Designing a nanobody against the phosphocarrier protein HPr

The target is the phosphocarrier protein HPr from Christensenella: MICKTMKIKNNVGLHARPVSVIAAEAQKYCSEISLKHGCDAVSAKSSVKLLSLCVGAGHTVELICDGPDEKIAMEQLTKVFEHINEEN

The starting nanobody, numbered sequentially along its chain: EVQLVESGGGLVQPGGSLRLSCAASGRTSSIQIMGWFRQAPGKGRELVASIYIREPIEYYPDSVEGRFTISRDNAKRMVYLQMNSLRAEDTAVYYCAAWRPGYRGGEADYWGQGTQVTVSS

Structure prediction before any mutation:
């Protein structure tokens, strides 16, 4: 299991487009992948559930990867979050 | 349905080597990852290696310290675990496991019966 804390720096938070990108990438892996915001944790493989976290600009989230490909899942999803933060 | 059958376990002296084999049969086209777990007496299962069937991507936890190598032969539907520089703490039952792409993820979908590896002088 690998866990990493990330800050959301884009202007709109995790709205429809960012969550769709996160979910599409997460679905490539056999690991369980979760995103945690405050007391709530949801599967990162579901864009609907990601939207339900209501992550806004400047909020902190915790990415959790647990499984046979957890290392590459964490590496690739970290890049997705970095890209989201760069695009606004 | 997928069946996994391990072989190659046995007794070996410390510092020795063993090669485990896992034969996959049945509806294997859905398998994305295969790997090896071990379980020592009184302990939980521990993943020791995994490999993508269609990509050159391997994973090893720190506990094996570069001593184990996973490989595959897709034409034979085989996965291998080469274990070098074996230590007493590597004594365990070794299980082959397989994962399909899954919406939830995490746990392996298929398991072999296990093969005993004993490292003792």
């Amino acid at each position: 299991m690998i866990c990493k804390t990330m800050k959301i720096k884009n202007n709109v938070g995790l709205h429809a487009r960012p969550v769709s990108v996160i979910a599409a990438e997460a679905q490539k892996y056999c690991s369980e992948i979760s995103l945690k915001h405050g007391c709530d944790a949801v599967s990162a493989k579901s864009s609907v559930k990601l939207l339900s976290l209501c992550v806004g600009a400047g909020h902190t989230v915790e990415l959790i990867c647990d499984g046979p490909d957890e290392k590459i899942a964490m590496e690739q999803l970290t890049k997705v979050f970095e890209h989201i933060n760069e695009e606004n | 349905e997928v069946q996994l059958v391990e072989s190659g376990g046995g007794l070996v002296q410390p510092g020795g080597s063993l090669r485990l084999s896992c034969a996959a049969s049945g509806r294997t086209s859905s398998i994305q990852i295969m790997g090896w777990f071990r379980q020592a007496p009184g302990k939980g299962r521990e993943l020791v290696a995994s490999i993508y069937i269609r990509e050159p991507i391997e994973y090893y936890p720190d506990s094996v310290e570069g001593r184990f190598t996973i490989s595959r032969d897709n034409a034979k539907r085989m996965v291998y675990l080469q274990m070098n520089s074996l230590r007493a703490e590597d004594t365990a039952v070794y299980y082959c496991a397989a994962w399909r792409p899954g919406y939830r993820g995490g746990e392996a979908d298929y398991w072999g019966q296990g093969t005993q590896v004993t490292v003792s002088s």

All structures and changes in binding described here are computed, and none has been measured.

1. What does G106A, which adds a methyl group in the binder's CDR3, do? Predicted affinity decreases. The glycine shared a backbone hydrogen bond with target Cys30, whereas alanine rests against target Asp66 instead. Even a small side chain may displace the loop here, and the starting design remains the incumbent.

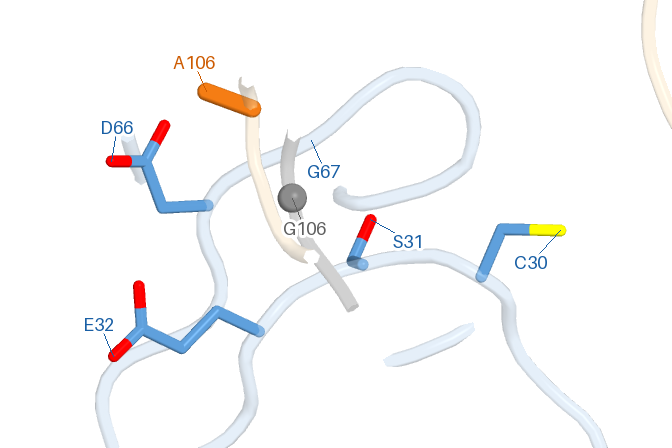
G106A near target Cys30 and Asp66, with the old side chain in gray, the new one in orange and target residues in blue. Dashes in these pictures mark polar contacts in a single prediction; only those that persist from model to model count as bonds in the text.

2. How does CDR3 respond to R100G/G106H? Predicted affinity falls sharply, and the variant cannot be placed reliably on the target. Binder Arg100 only grazed target Cys30, while Gly106 bonded to its backbone. Histidine may crowd that spot, but the effects of the two substitutions cannot be separated.

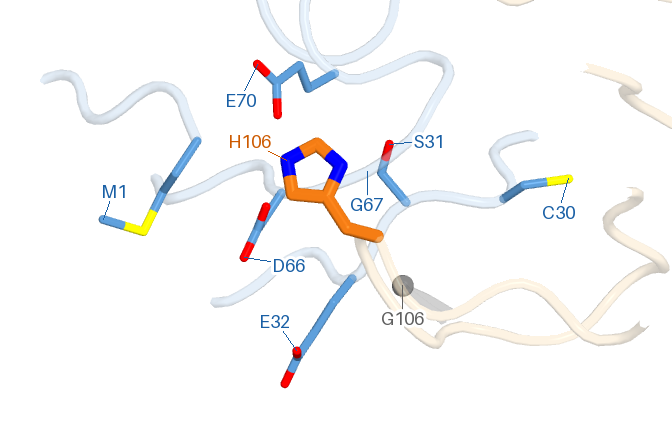
G106H near target Cys30 and Asp66, with the variant overlaid on the earlier design's pose.

3. What happens when Y103G/R104T trims two large CDR3 side chains? Predicted affinity increases, making this the incumbent. Neither original residue did more than brush the target. The backbone of binder Gly103 now hydrogen-bonds to target Lys45, taking over from Gly102, while Thr104 stays peripheral and Gly106 loses its bond to target Cys30. Added flexibility, or less positive charge near the lysine, may help the loop settle.

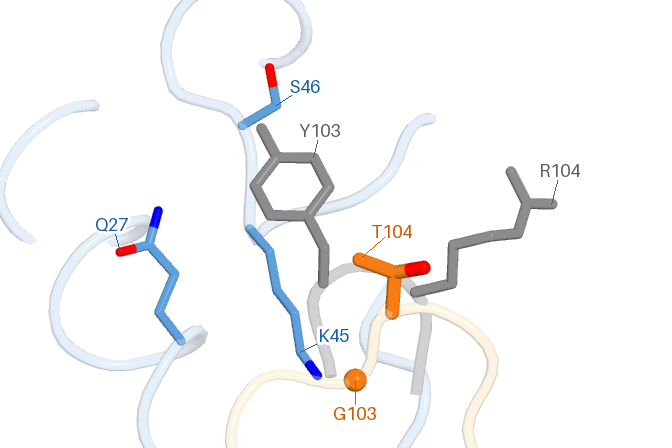
Y103G/R104T beside target Gln27, Lys45 and Ser46.

4. Can the binder take aspartates in CDR2 and CDR3, through Y52D/G103D? There is a large decrease in predicted affinity, with no dependable pose. Binder Tyr52 lay against target Asp69 and hydrogen-bonded to it, so an aspartate there would probably face a like charge. Replacing Gly103 may also disturb its bond to target Lys45.

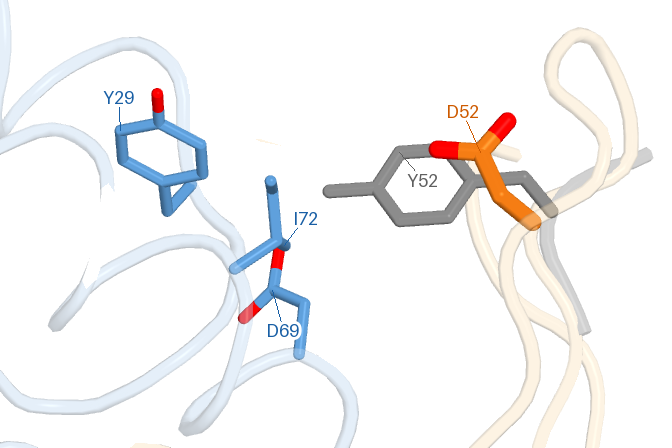
Y52D beside target Tyr29, Asp69 and Ile72.

5. What follows from giving two CDR3 glycines side chains with G103A/G106R? Predicted affinity drops steeply. Binder Ala103 keeps the backbone bond to target Lys45 and adds contact with Cys30, and Arg106 forms a salt bridge with target Asp66. These favorable-looking contacts do not explain the loss, which may reflect strain in the loop.

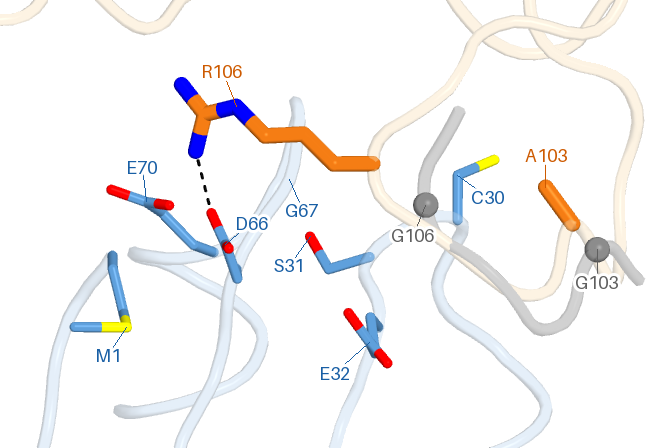
G103A/G106R near target Cys30, Glu32 and Asp66.

6. How do two isoleucines in CDR2, S50I/Y59I, fare? Predicted affinity decreases greatly, and the docking becomes uncertain. Binder Ser50 hydrogen-bonded to the backbone of target Pro68, and Tyr59 to target Glu70. Isoleucine's hydrocarbon side chain can make neither bond, a plausible cost at both sites.

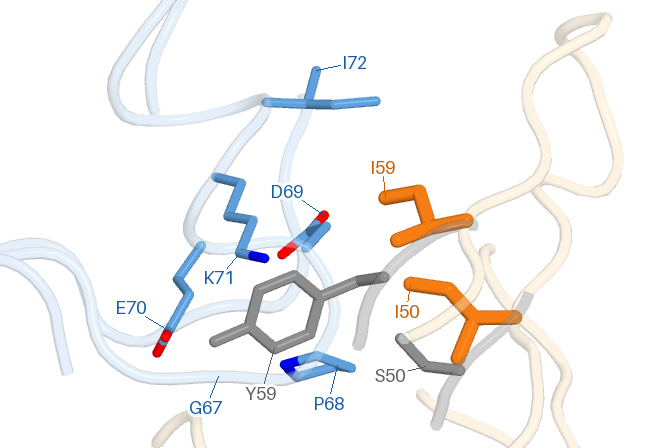
S50I/Y59I along the target stretch from Gly67 to Ile72.

7. And Y59M, which puts a flexible, nonpolar side chain at that CDR2 position? Predicted affinity goes down. Tyrosine's hydrogen bond to target Glu70 and its packing on Glu70 and Lys71 give way to methionine contacts with Pro68 and Asp69. Binder Tyr60 gains a backbone bond to target Lys71, apparently too little to compensate.

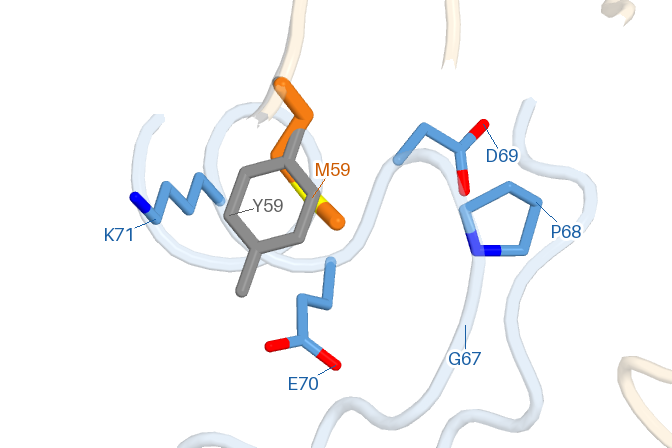
Y59M beside target Pro68, Asp69, Glu70 and Lys71.

8. What comes of G105N/G106R in CDR3? The result is a decrease in predicted affinity. Binder Asn105, like the glycine before it, hardly meets the target, while Arg106 again pairs with target Asp66. That salt bridge has now appeared with two different companion substitutions, without a net benefit in either case.

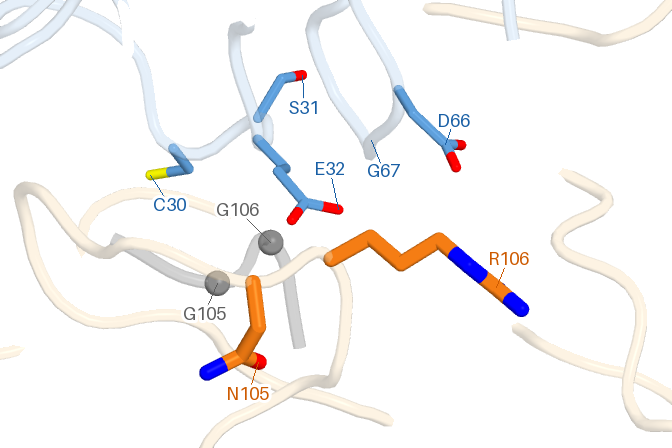
G105N/G106R near target Cys30, Glu32 and Asp66.

9. Where does I33Y/Y59D, spanning CDR1 and CDR2, take the design? Predicted affinity is much reduced, and no convincing pose emerges. Binder Ile33 nestled against target Cys30, Pro68 and Asp69, where tyrosine may be too large. Aspartate at binder position 59 may be too short to replace the ring's contacts with target Glu70 and Lys71.

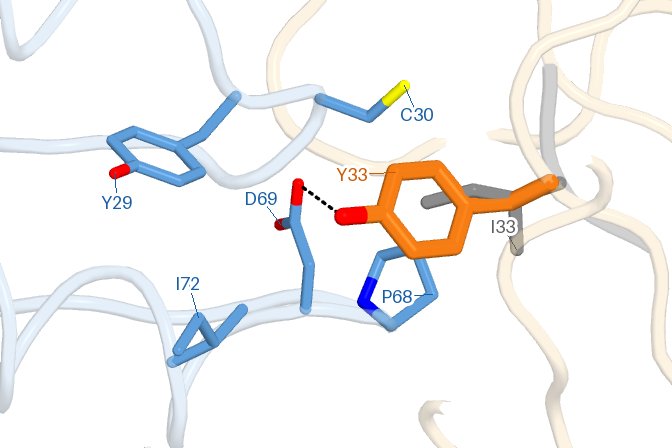
I33Y among target Cys30, Pro68 and Asp69.

10. What about Q32R/Y59E, which adds opposite charges to CDR1 and CDR2? Predicted affinity rises, and this variant becomes the incumbent. Binder Arg32 lies against target Cys30, as the glutamine did. Glu59 trades tyrosine's bond to target Glu70 for hydrogen bonds to the backbone of Glu70, Lys71 and Ile72, and binder Tyr60 gains a backbone bond to Lys71. These target residues begin a helix, where exposed backbone NH groups generally welcome a carboxylate. That is a plausible source of the gain, although neither substitution is tested alone.

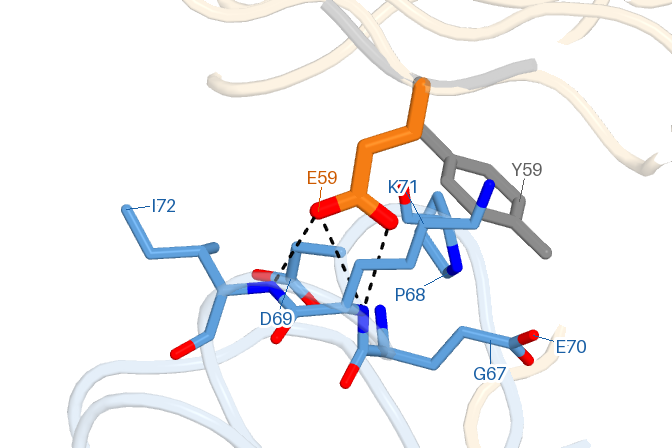
Y59E beside target Glu70, Lys71 and Ile72.

11. Does it matter if I33L swaps a CDR1 side chain for its isomer? It does: predicted affinity decreases. Leucine still reaches target Pro68 and Asp69 but loses isoleucine's contact with Cys30. The two are equally large and similarly hydrophobic, so the position of the branch seems to count.

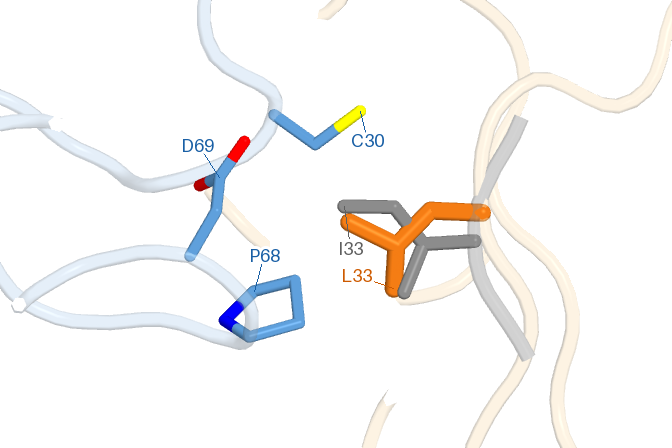
I33L among target Cys30, Pro68 and Asp69.

12. What does Y52H, a smaller aromatic ring in CDR2, bring? It brings a large drop in predicted affinity. Tyrosine both packed against target Asp69 and hydrogen-bonded to it, whereas histidine merely skims Asp69 and Ile72. The site appears to need tyrosine's reach and hydroxyl group.

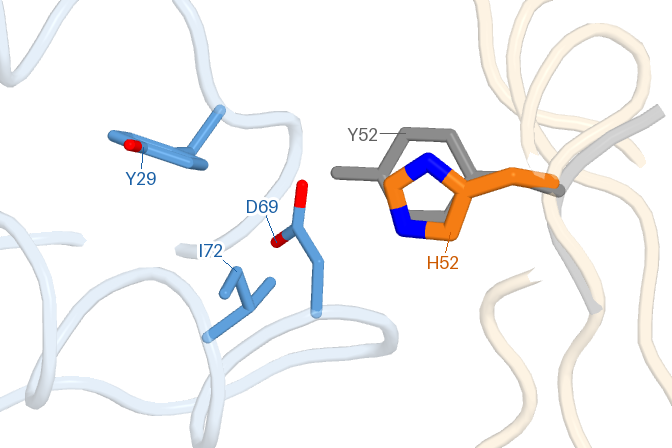
Y52H beside target Tyr29, Asp69 and Ile72.

13. How does the single CDR2 substitution S50V play out? Predicted affinity decreases sharply, and the model finds no trustworthy placement. Valine lacks the hydroxyl that bonded to the backbone of target Pro68, and it is bulkier. Either could matter, and the result suggests that S50I contributed to the loss in round 6.

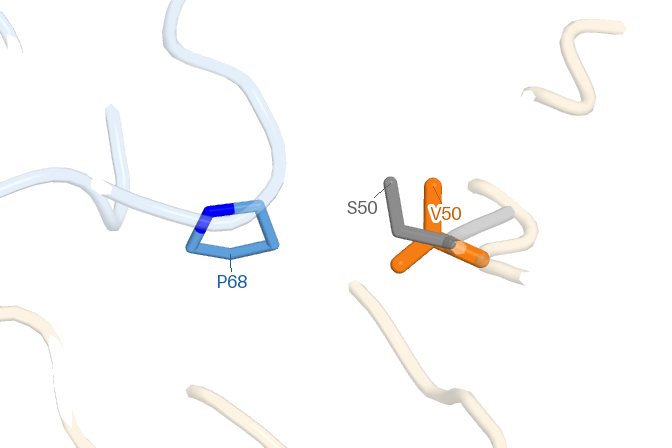
S50V next to target Pro68.

14. What is the effect of two branched side chains in CDR3, P101I/G106T? Predicted affinity falls a long way. Binder Pro101 only grazed target Cys30, and isoleucine makes no lasting contact, while Thr106 leans on target Asp66. Binder Gly105 gains a backbone bond to target Cys30, but Gly103 loses its bond to Lys45. Removing a rigid proline and a flexible glycine together probably reshapes the loop.

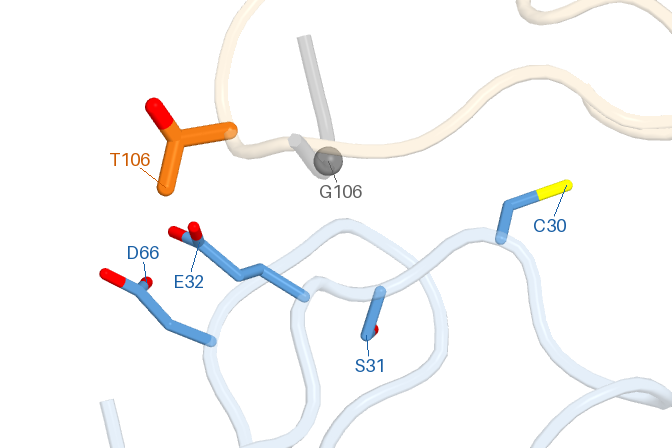
G106T near target Cys30, Ser31, Glu32 and Asp66.

15. What if CDR2 and CDR3 change together through S50I/R100S? A steep decrease in predicted affinity follows, again without a reliable pose. Binder Arg100 had only slight contact with target Cys30. Losing the Ser50 hydroxyl at target Pro68 could account for the result, as round 13 suggests, though R100S may contribute.

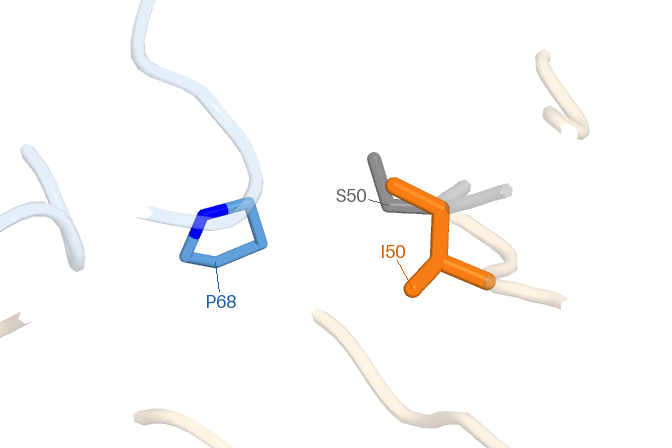
S50I next to target Pro68.

16. How does G105A/G106Y sit in CDR3? Predicted affinity decreases substantially. Binder Ala105 just brushes target Cys30, and Tyr106 presses on target Asp66, where glycine made only light contact. Every replacement at position 106 so far has accompanied a loss, hinting that the loop needs glycine's small size or backbone freedom.

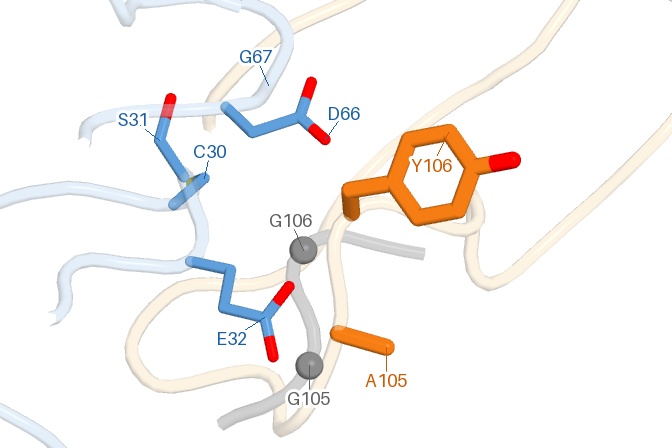
G105A/G106Y near target Cys30, Glu32 and Asp66.

17. What does I57Y/E59L do to CDR2? It lowers predicted affinity considerably. Binder Tyr57 gains packing on target Asp69 and Ile72, but Leu59 only rests on target Glu70 and Lys71, without glutamate's hydrogen bonds to the backbone. Binder Tyr60 also loses its bond to target Lys71, and Leu47 its contact with Pro68. The added packing seems a poor trade for these interactions.

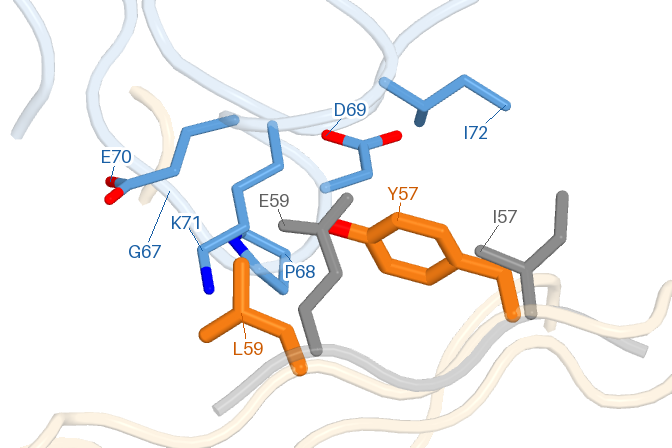
I57Y/E59L along the target stretch from Gly67 to Ile72.

18. What changes when G105S adds a small polar side chain to CDR3? Predicted affinity increases, and the variant becomes the incumbent. Serine, like glycine, has only glancing contact with target Glu32, so the contacts do not explain the gain. It may steady the loop.

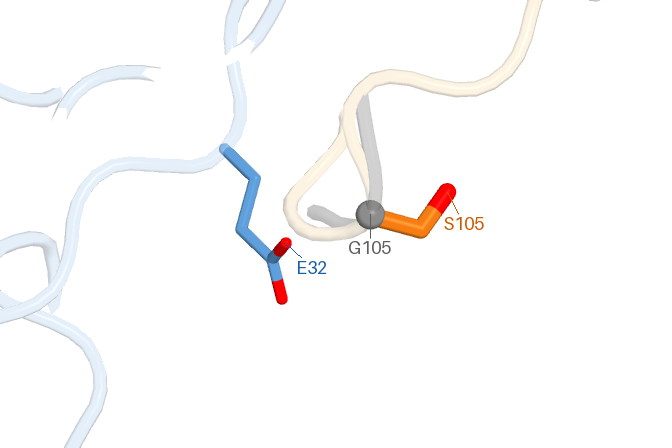
G105S near target Glu32.

The best design overall comes from round 18 and carries Q32R/Y59E/Y103G/R104T/G105S. Its predicted affinity is far higher than that of the starting nanobody, and its interface is modelled with confidence.

Its sequence is: EVQLVESGGGLVQPGGSLRLSCAASGRTSSIRIMGWFRQAPGKGRELVASIYIREPIEEYPDSVEGRFTISRDNAKRMVYLQMNSLRAEDTAVYYCAAWRPGGTSGEADYWGQGTQVTVSS

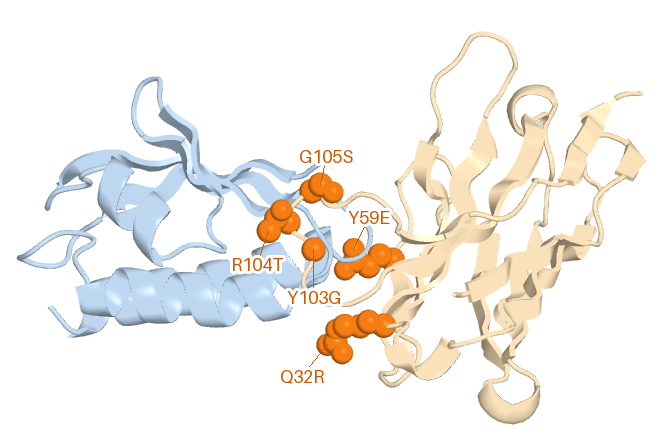
The final complex, with the target in pale blue, the binder in pale orange and side chains that differ from the start as orange spheres.

The predictions favor a binder that fits closely around target Cys30 and the loop residues Pro68 and Asp69. On the binder, that means isoleucine at position 33 to span all three, a small hydroxyl-bearing serine at 50 for the Pro68 backbone, and tyrosine at 52 to reach Asp69. Binder Arg32, Leu47 and Trp99 supply further packing, though their individual contributions are untested. At the start of the target helix, Glu70 to Ile72, the favored design offers a glutamate from position 59, supported by the backbone of Tyr60.

In CDR3, the predictions favor small residues: glycine at 103, whose backbone bonds to target Lys45, threonine at 104, serine at 105 and glycine at 106. They argue against nonpolar replacements at 50 or 59, shorter side chains at 52, a different shape at 33, and any of the side chains tried at 106, even one that forms a salt bridge with target Asp66.